Researcher: The target is a DUF86 domain-containing protein from Propionibacteriales: MRRPEYLYVHEMRAAAARIVDIVGASDLQEPERERDRVDALLWNYTVLGEAAASLSQEFREQHAGIVWRRPIGLRNRIVHGYWSIDTEILIVTAKNDLPGLLEQLDELLICLEQDP

The starting antibody Fv, numbered sequentially along each chain, is: VH: EVQLVESGAEVKKPGASVKVSCKASGYSFTKYETHWVRQAPGQRLEWMGWIIPNLGITKYSQKFQDRVTITRDTSASTAYMELSSLRSEDTAIYYCARMPLYDDDDENGTAPSYFDYWGQGTLVTVSS VL: QSALTQPASVSGSPGQSITISCTGTSSNVGFLDYVSWFQQHPGKAPKLMLYDVSKRPSGVSSRFSGSKSGNTASLTISGLQAEDEADYYCSSREDLFTWVFGGGTKLTVL

Predicted starting complex, target first:
Amino acid sequence: MRRPEYLYVHEMRAAAARIVDIVGASDLQEPERERDRVDALLWNYTVLGEAAASLSQEFREQHAGIVWRRPIGLRNRIVHGYWSIDTEILIVTAKNDLPGLLEQLDELLICLEQDP
Amino acid sequence: EVQLVESGAEVKKPGASVKVSCKASGYSFTKYETHWVRQAPGQRLEWMGWIIPNLGITKYSQKFQDRVTITRDTSASTAYMELSSLRSEDTAIYYCARMPLYDDDDENGTAPSYFDYWGQGTLVTVSS
Amino acid sequence: QSALTQPASVSGSPGQSITISCTGTSSNVGFLDYVSWFQQHPGKAPKLMLYDVSKRPSGVSSRFSGSKSGNTASLTISGLQAEDEADYYCSSREDLFTWVFGGGTKLTVL
Repeated sequence: MRRPEYLYVHEMRAAAARIVDIVGASDLQEPERERDRVDALLWNYTVLGEAAASLSQEFREQHAGIVWRRPIGLRNRIVHGYWSIDTEILIVTAKNDLPGLLEQLDELLICLEQDP
Repeated sequence: EVQLVESGAEVKKPGASVKVSCKASGYSFTKYETHWVRQAPGQRLEWMGWIIPNLGITKYSQKFQDRVTITRDTSASTAYMELSSLRSEDTAIYYCARMPLYDDDDENGTAPSYFDYWGQGTLVTVSS
Repeated sequence: QSALTQPASVSGSPGQSITISCTGTSSNVGFLDYVSWFQQHPGKAPKLMLYDVSKRPSGVSSRFSGSKSGNTASLTISGLQAEDEADYYCSSREDLFTWVFGGGTKLTVL
């Protein structure tokens, strides 16, 4: 049986990977024509932040190399209705920040799997 | 004063659909998820699904996902739940309830996760 | 579909303390600190009594307290009063985006 922390970290990893794939498929410079992809981005950022928020503060502090507040904060801005948030911010985050996060999450998943 | 006011009782035939409304007042509708929960006579509470108002994003219980549609009108501060292909076992009181989406005091913090205010309930009776 | 397990009924005399249990799994009650308790009088909507395992909303008596150990959350009502007679439900997150309720417990006073 996988630990609950493993499941939520895995959800984060899956959401981050989907975001990178969505952005990598093509530019989102015409949001009206890419509505389904923008909605998928927004959903996956919501999943990413919500999964991070569902982990305990103690667990997040034990793994403070990950900047947990960033995906949580972005999720909060999205659900609050910051619709004026430029899709460029979502794209730039996916290109510049998420690959590093993916590496950190992969390492954490290995760590959680090896826990006695 | 926080209030969720639901539409009036409904009587339906099997196979029909029902749409229940939930009008919010006394709070910012877009700061809360709206959830739907039902209670058949003498039965436990059953969670049905929720909606994030600004995104229009929904999540449904596996039990109801083929028959339930949750929508909203943010300009009217109103959520809707539509249940289709009604059966006699769908006779129940249908509640809406709110849950915070985020922490107003810490934009990067986690929100508390609780249903603090509920509508008065809408009795839906399905009979032939 | 997994419901949280509650005893069907509990009884106590005025002034006593009683405890209602809510047992889930290691992936909901055992992991998440999102257990809530609701009081429901006949013909009324549920009223939130506790959230996040042990926190009381404003206006709820300190006679109501909550705790969790392992996969089981507990509601304790001290100084039992006649008005406490009601149905009590627990709830928990089932996962990131879904919720589940307990089967309910009927509390009888006297």

Modeller: Every structure and outcome here is a computed prediction, with nothing measured in a lab.

Researcher: What comes of heavy-chain Lys31 to Arg and Glu33 to Leu in CDR-H1, Ile57 to Phe in CDR-H2, and Leu101 to Pro in CDR-H3?

Modeller: Predicted binding is improved, making this the running best. Heavy-chain Arg31 hydrogen-bonds through its backbone to target His80, which lysine only grazed, and reaches target Tyr82. The larger heavy-chain Phe57 extends from target Trp43 to Asp39 and Leu42. Heavy-chain Pro101 trades target Arg75 and Val79 for His80, while position 33 stays peripheral. The pose also shifts, so no single replacement can take the credit.

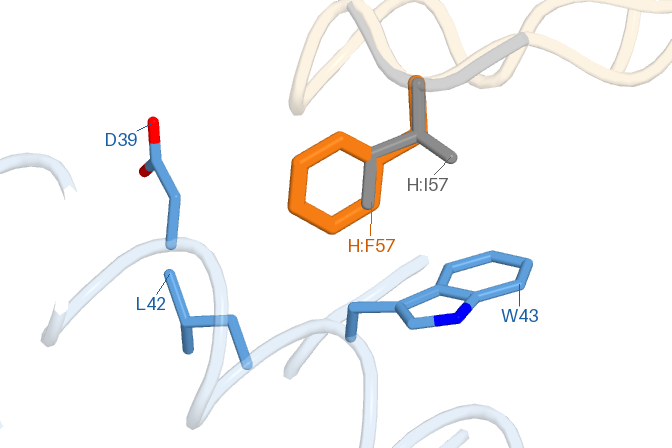
Heavy-chain Ile57 to Phe, with the old side chain gray, the new one orange, and target Asp39, Leu42 and Trp43 blue. Only one of the repeated predictions is pictured each time, with dashes for its possible hydrogen bonds; the text counts only contacts that most of the models share.

Researcher: How about heavy-chain Ile52 to Trp in CDR-H2 and Tyr102 to Asp in CDR-H3?

Modeller: Computed binding goes down sharply, and no reliable pose emerges. In the running best, heavy-chain Ile52 rests on target Val79, while heavy-chain Tyr102 hydrogen-bonds to target Glu50 and lies against Ala53, Ile72, Arg75 and Asn76. Tryptophan may crowd its site, and aspartate may be repelled by that glutamate.

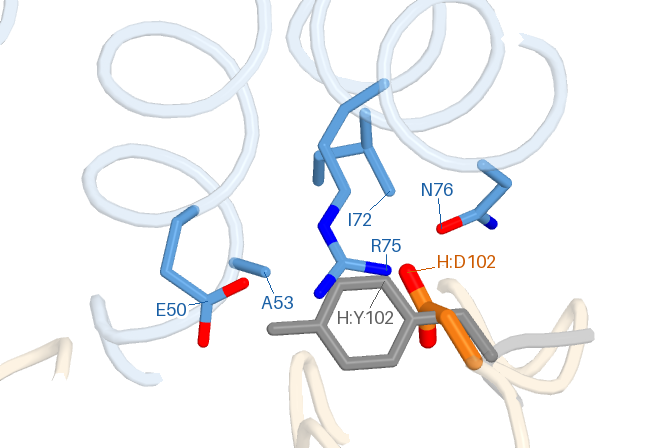
Heavy-chain Tyr102 to Asp, laid onto the earlier pose beside target Glu50, Ile72, Arg75 and Asn76.

Researcher: And heavy-chain Asn54 to Leu, with light-chain Leu32 to Val in CDR-L1 and Asp95 to Thr and Leu96 to Thr in CDR-L3?

Modeller: Predicted binding is greatly reduced, with no dependable placement. Leucine cannot reproduce heavy-chain Asn54's hydrogen bond to the target Ile78 backbone. Both light-chain leucines contacted target Tyr8, with light-chain Leu96 also covering target Glu50 and Ala51, and shorter side chains may leave that surface exposed.

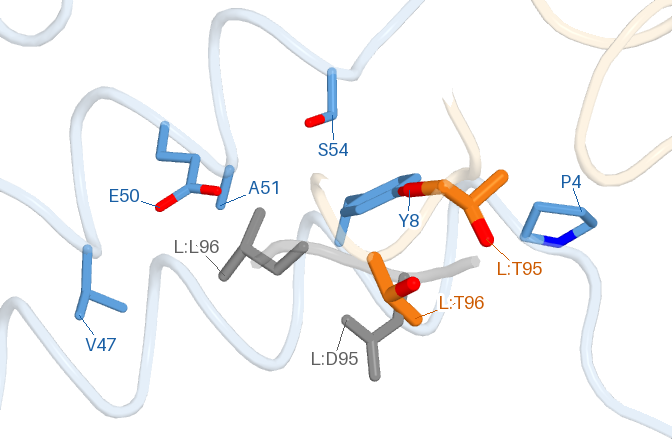
Light-chain Leu96 to Thr and Asp95 to Thr near target Tyr8, Glu50 and Ala51.

Researcher: What about heavy-chain Phe57 to Pro with light-chain Ser27 to Arg in CDR-L1?

Modeller: Computed binding goes far down, and the pose is uncertain. Proline removes the ring that met target Asp39, Leu42 and Trp43, and could distort CDR-H2. Light-chain Ser27 only brushed target Pro4, though a bulky arginine there might also interfere.

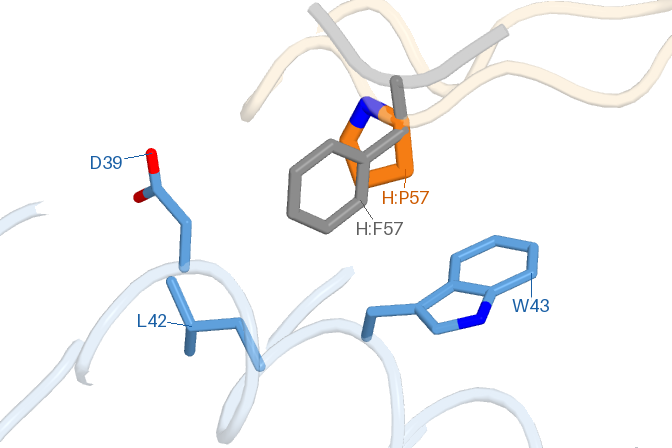
Heavy-chain Phe57 to Pro beside target Asp39, Leu42 and Trp43.

Researcher: What does heavy-chain Met99 to Glu in CDR-H3 do alongside light-chain Leu32 to His?

Modeller: Computed binding goes up, and both replacements are carried forward. The contacts don't readily explain it. Heavy-chain position 99 has no lasting target contact before or after, and light-chain His32 gives up leucine's packing against target Tyr8 for a faint touch on Ser54. Elsewhere, light-chain Phe97 gains contact with target Thr46.

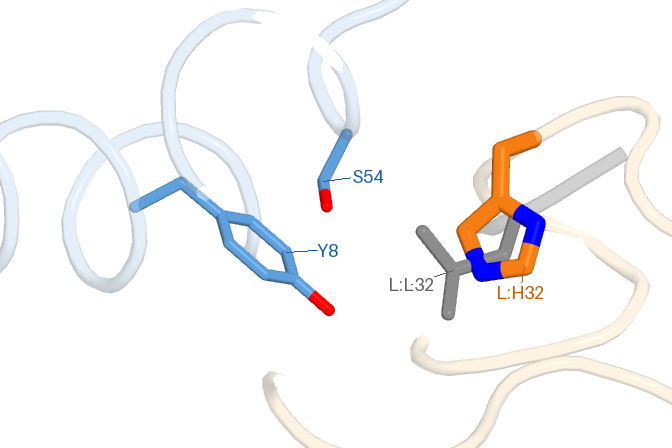
Light-chain Leu32 to His with target Tyr8 and Ser54.

Researcher: How does a variant fare with heavy-chain Asn54 to Val and Phe57 to Leu, plus light-chain Phe31 to Tyr and Asp95 to Asn?

Modeller: Predicted binding is much reduced. Heavy-chain Val54 meets target Gly81 but loses the hydrogen bond to Ile78, and heavy-chain Leu57 keeps target Trp43 but loses Leu42. In CDR-L1, light-chain Tyr31 adds target Leu55 and Ser56, hydrogen-bonding to the latter's backbone, while light-chain position 95 stays marginal. The CDR-H2 losses may outweigh those gains.

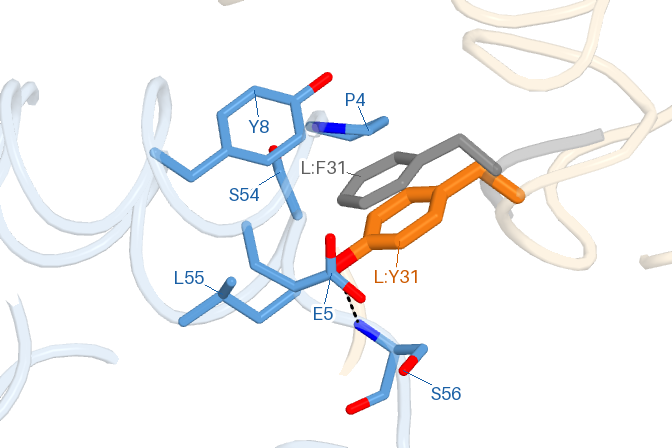
Light-chain Phe31 to Tyr among target Pro4, Glu5, Tyr8, Leu55 and Ser56.

Researcher: And heavy-chain Tyr32 to Asp in CDR-H1 with Glu107 to Asp in CDR-H3?

Modeller: Here computed binding goes down. Heavy-chain Asp32 grazes target His80, where tyrosine had no stable contact, and heavy-chain position 107 still just brushes target Arg69. Heavy-chain Tyr102 comes away from target Ile72, suggesting an indirect effect on the loops.

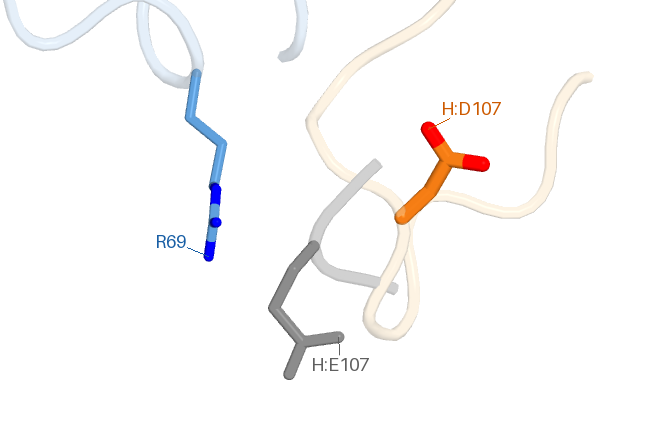
Heavy-chain Glu107 to Asp near target Arg69.

Researcher: What follows from heavy-chain Asn54 to Asp and Thr110 to Lys?

Modeller: Predicted binding is reduced. Aspartate lacks asparagine's hydrogen-bond donor, so heavy-chain position 54 loses its link to the target Ile78 backbone and merely skims Gly81. Heavy-chain Lys110, in CDR-H3, loses a faint contact with target Arg60, perhaps through charge repulsion. Heavy-chain Tyr102 again leaves target Ile72.

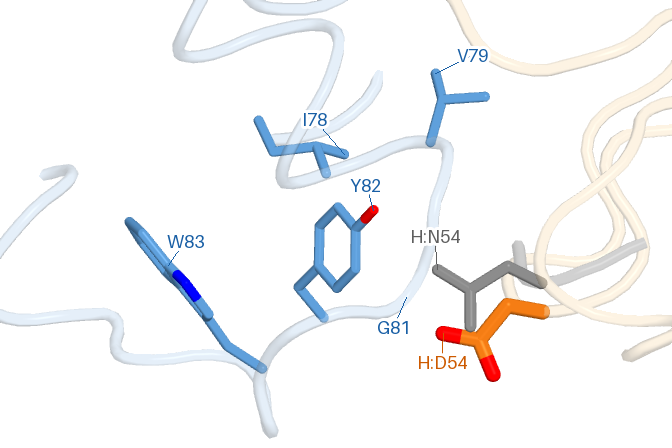
Heavy-chain Asn54 to Asp beside target Ile78, Val79 and Gly81.

Researcher: What about heavy-chain Phe57 to Leu and Pro101 to Leu, with light-chain Phe31 to Tyr and Leu96 to Ile?

Modeller: Computed binding goes down steeply. Heavy-chain Leu57 loses target Leu42, light-chain Ile96 loses target Glu11, and heavy-chain Leu101 returns from target His80 to Arg75 and Val79. Light-chain Tyr31 again adds target Leu55 and Ser56, but contacts with target Thr46, Arg60 and Ile72 disappear elsewhere. Shape seems to matter even among hydrophobic residues.

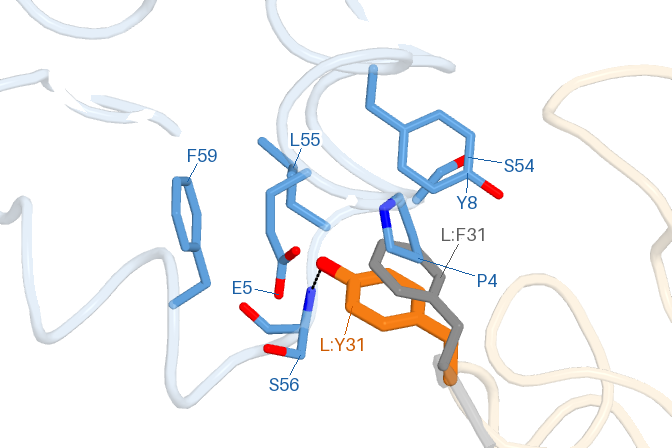
Light-chain Phe31 to Tyr with target Pro4, Tyr8, Leu55, Ser56 and Phe59.

Researcher: How about heavy-chain Leu33 to Phe and Tyr102 to Trp, with light-chain Phe31 to Arg and Leu96 to Glu?

Modeller: Predicted binding is severely reduced, without a trustworthy pose. Light-chain Glu96 would put a negative charge where leucine lay against target Glu11 and Glu50, a likely repulsion. Light-chain Arg31 removes a ring from target Pro4, Glu5 and Tyr8, and the enlarged heavy-chain residues may fit poorly near target Val79, Ile72 and Asn76.

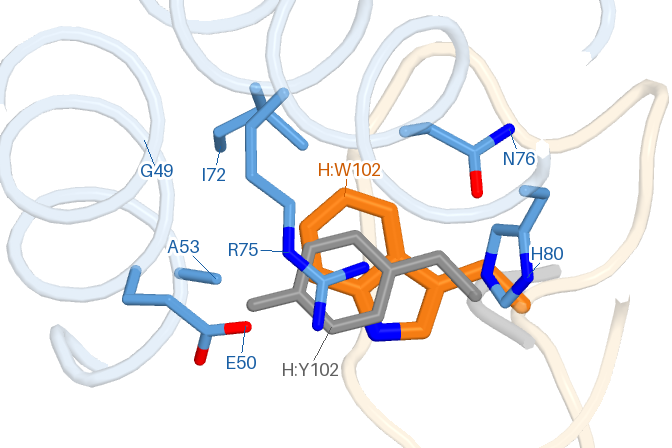
Heavy-chain Tyr102 to Trp among target Ile72, Arg75, Asn76 and His80.

Researcher: And heavy-chain Thr30 to Arg and Leu33 to Gln, with light-chain Leu96 to Val?

Modeller: That sends computed binding far down. Both CDR-H1 positions remain only loosely near target Val79. The shorter light-chain Val96 no longer reaches target Glu11, while heavy-chain Trp50 loses target Trp43 and light-chain Phe97 loses target Thr46. Looser packing across these helices may be the cost.

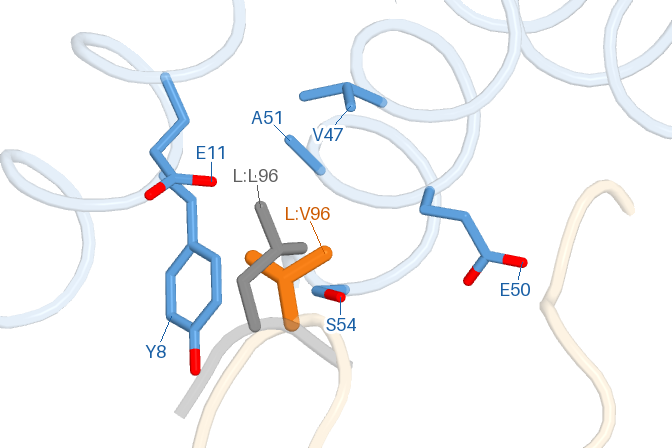
Light-chain Leu96 to Val beside target Tyr8, Glu11, Glu50 and Ala51.

Researcher: What happens with heavy-chain Arg31 to Pro and light-chain Tyr34 to Phe, Leu96 to Gly and Phe97 to Tyr?

Modeller: Predicted binding is strongly reduced, and the placement is unresolved. Light-chain Gly96 has no side chain to cover target Tyr8 and Ala51, and light-chain Phe34 lacks the hydroxyl that bonded to the target Ala53 backbone. Light-chain Tyr97 adds a hydroxyl where phenylalanine nestled against target Trp43 and Val47, possibly burying it without a partner.

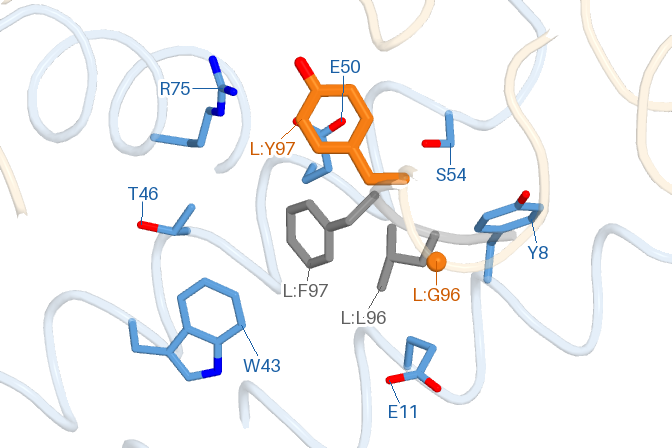
Light-chain Phe97 to Tyr and Leu96 to Gly, laid onto the earlier pose near target Tyr8, Glu11, Trp43 and Glu50.

Researcher: What of heavy-chain Phe57 to Leu and Glu107 to Ile, with light-chain Asp95 to Pro?

Modeller: Computed binding goes down a long way, leaving no credible pose. The heavy-chain ring against target Leu42 and Trp43 is gone. The other positions only skimmed target Arg69 and Tyr8, though proline might bend CDR-L3 and displace its hydrophobic neighbours.

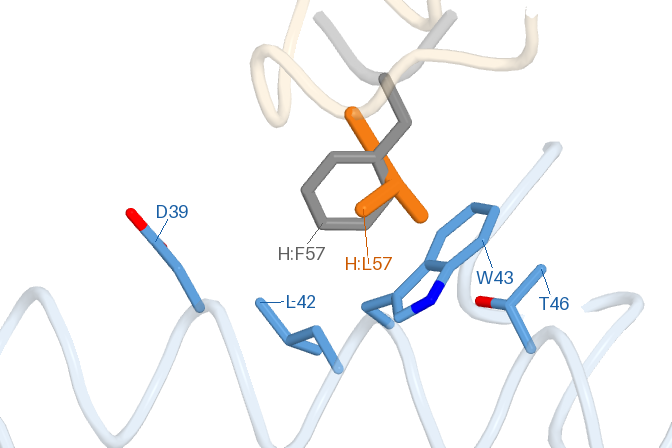
Heavy-chain Phe57 to Leu with target Asp39, Leu42, Trp43 and Thr46.

Researcher: How do heavy-chain Leu33 to Ala, Tyr102 to Thr and Gly109 to Ala fare?

Modeller: Predicted binding is greatly reduced. Heavy-chain Thr102 hydrogen-bonds to target Asn76 but loses tyrosine's packing there and on Ile72, along with a backbone bond to target His80. Heavy-chain Ala33 falls short of target Val79, heavy-chain Ala109 remains peripheral, and heavy-chain Trp50 leaves target Trp43. The smaller side chains probably leave gaps.

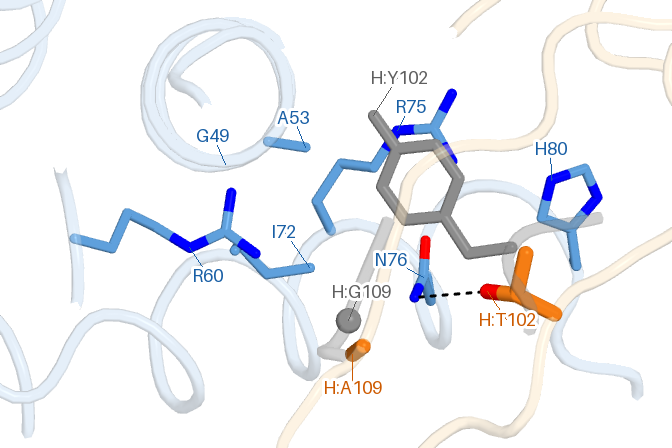
Heavy-chain Tyr102 to Thr and Gly109 to Ala near target Arg60, Ile72, Asn76 and His80.

Researcher: And heavy-chain Leu55 to Asp and Pro101 to Lys, with light-chain Phe31 to His and Tyr34 to Phe?

Modeller: Computed binding goes down heavily, with no settled pose. Charges replace the nonpolar heavy-chain residues against target Ile78 and His80, and are probably costly to bury. The light chain also offers target Pro4, Glu5 and Tyr8 a more polar ring, and loses the hydroxyl directed at target Ala53.

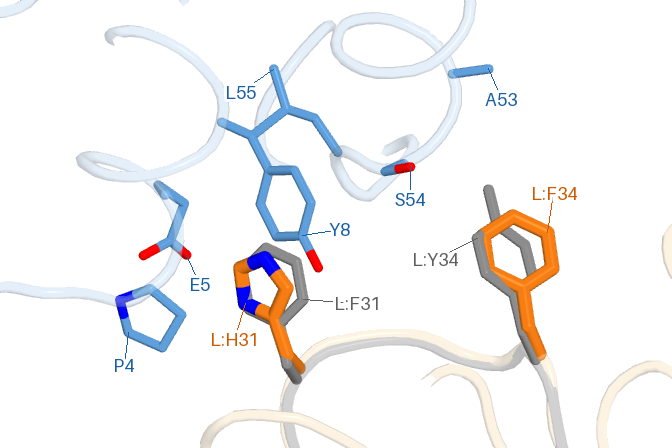
Light-chain Phe31 to His and Tyr34 to Phe, laid onto the earlier pose beside target Pro4, Glu5, Tyr8 and Ala53.

Researcher: What about heavy-chain Glu107 to Asp, with light-chain Phe31 to Val, Arg93 to Lys and Asp95 to Asn?

Modeller: Predicted binding is improved, and this variant becomes the running best. Light-chain Val31 still covers target Pro4, Glu5 and Tyr8, so a ring appears unnecessary. Light-chain Lys93, in CDR-L3, keeps the salt bridge to target Glu50 but drops the hydrogen bond to Ser54. The other replacements stay marginal and also appeared in losing variants. The benefit may be indirect: although a bond to target Arg60 is lost, heavy-chain Leu33 settles onto target Val79, and heavy-chain Tyr102 hydrogen-bonds to the target Ile72 backbone.

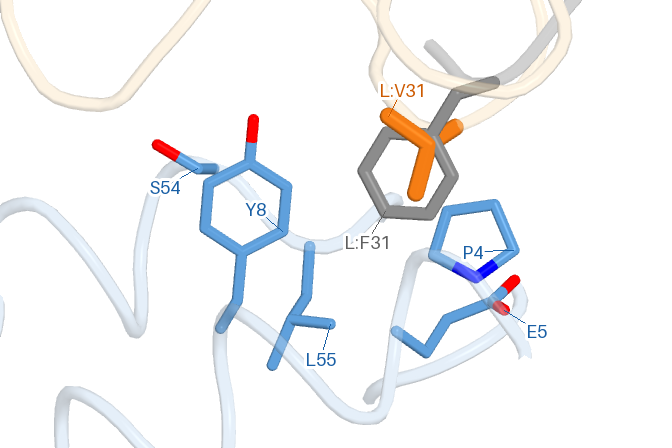
Light-chain Phe31 to Val beside target Pro4, Glu5 and Tyr8.

Researcher: And heavy-chain Thr110 to Ser, with light-chain Tyr34 to Gln and Trp99 to Phe?

Modeller: Computed binding goes up, so these replacements are kept. In CDR-L1, light-chain Gln34 preserves the hydrogen bond to the target Ala53 backbone without tyrosine's packing. Heavy-chain Ser110 only grazes target Arg60, and light-chain position 99 still makes no consistent contact. Heavy-chain Ala111 now meets target Ala53, and light-chain Lys93 bonds to target Ser54, perhaps because smaller neighbours let the loops settle closer.

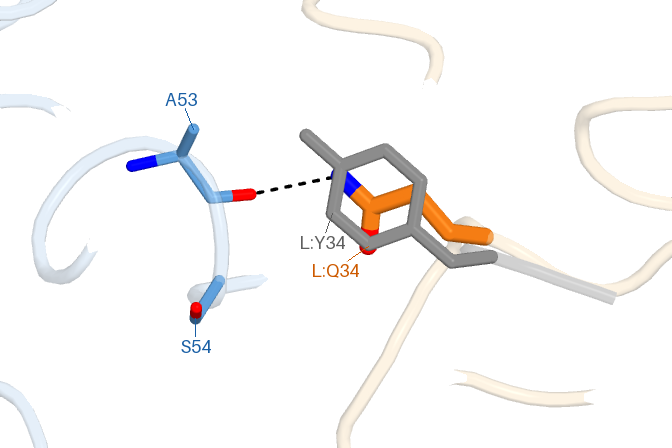
Light-chain Tyr34 to Gln with target Ala53 and Ser54.

Researcher: Which design is best overall?

Modeller: That last variant, whose predicted binding is greatly improved over the start, with a confidently modelled interface: VH: EVQLVESGAEVKKPGASVKVSCKASGYSFTRYLTHWVRQAPGQRLEWMGWIIPNLGFTKYSQKFQDRVTITRDTSASTAYMELSSLRSEDTAIYYCAREPPYDDDDDNGSAPSYFDYWGQGTLVTVSS VL: QSALTQPASVSGSPGQSITISCTGTSSNVGVHDQVSWFQQHPGKAPKLMLYDVSKRPSGVSSRFSGSKSGNTASLTISGLQAEDEADYYCSSKENLFTFVFGGGTKLTVL

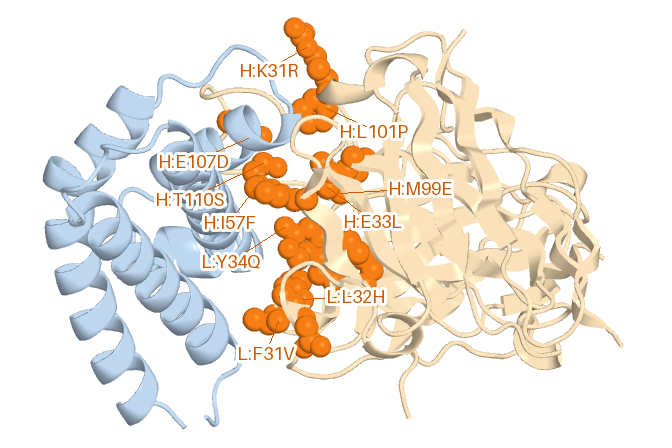
The whole final complex, with the target pale blue, the binder pale orange, and side chains that differ from the start as orange spheres.

Researcher: What does this target want from a binder?

Modeller: The predictions favor closely fitted hydrophobic contacts, though replacements always came in groups, so individual preferences are inferences. On the heavy chain, that means aromatic Trp50 and Phe57 at target Trp43, aliphatic Leu33, Ile52 and Leu55 around target Ile78 and Val79, and Tyr102 against target Ile72 and Asn76. Heavy-chain Arg31 and Pro101 engage target His80.

On the light chain, they favor Leu96 among target Tyr8, Glu11, Glu50 and Ala51, and Phe97 against target Trp43 and Val47. Nonpolar light-chain Val31 covers target Pro4. Polar partners complete the fit: a positive charge at light-chain position 93 for target Glu50, a hydrogen-bond donor at light-chain position 34 for target Ala53, and light-chain His32, which ends up bonding to target Tyr8 and Ser54.

The predictions argue against putting charges into the hydrophobic contacts, removing the rings of heavy-chain Phe57 or Tyr102, or reshaping light-chain Leu96. Every variant replacing heavy-chain Asn54 also fares worse, although its hydrogen bond is not among the final contacts.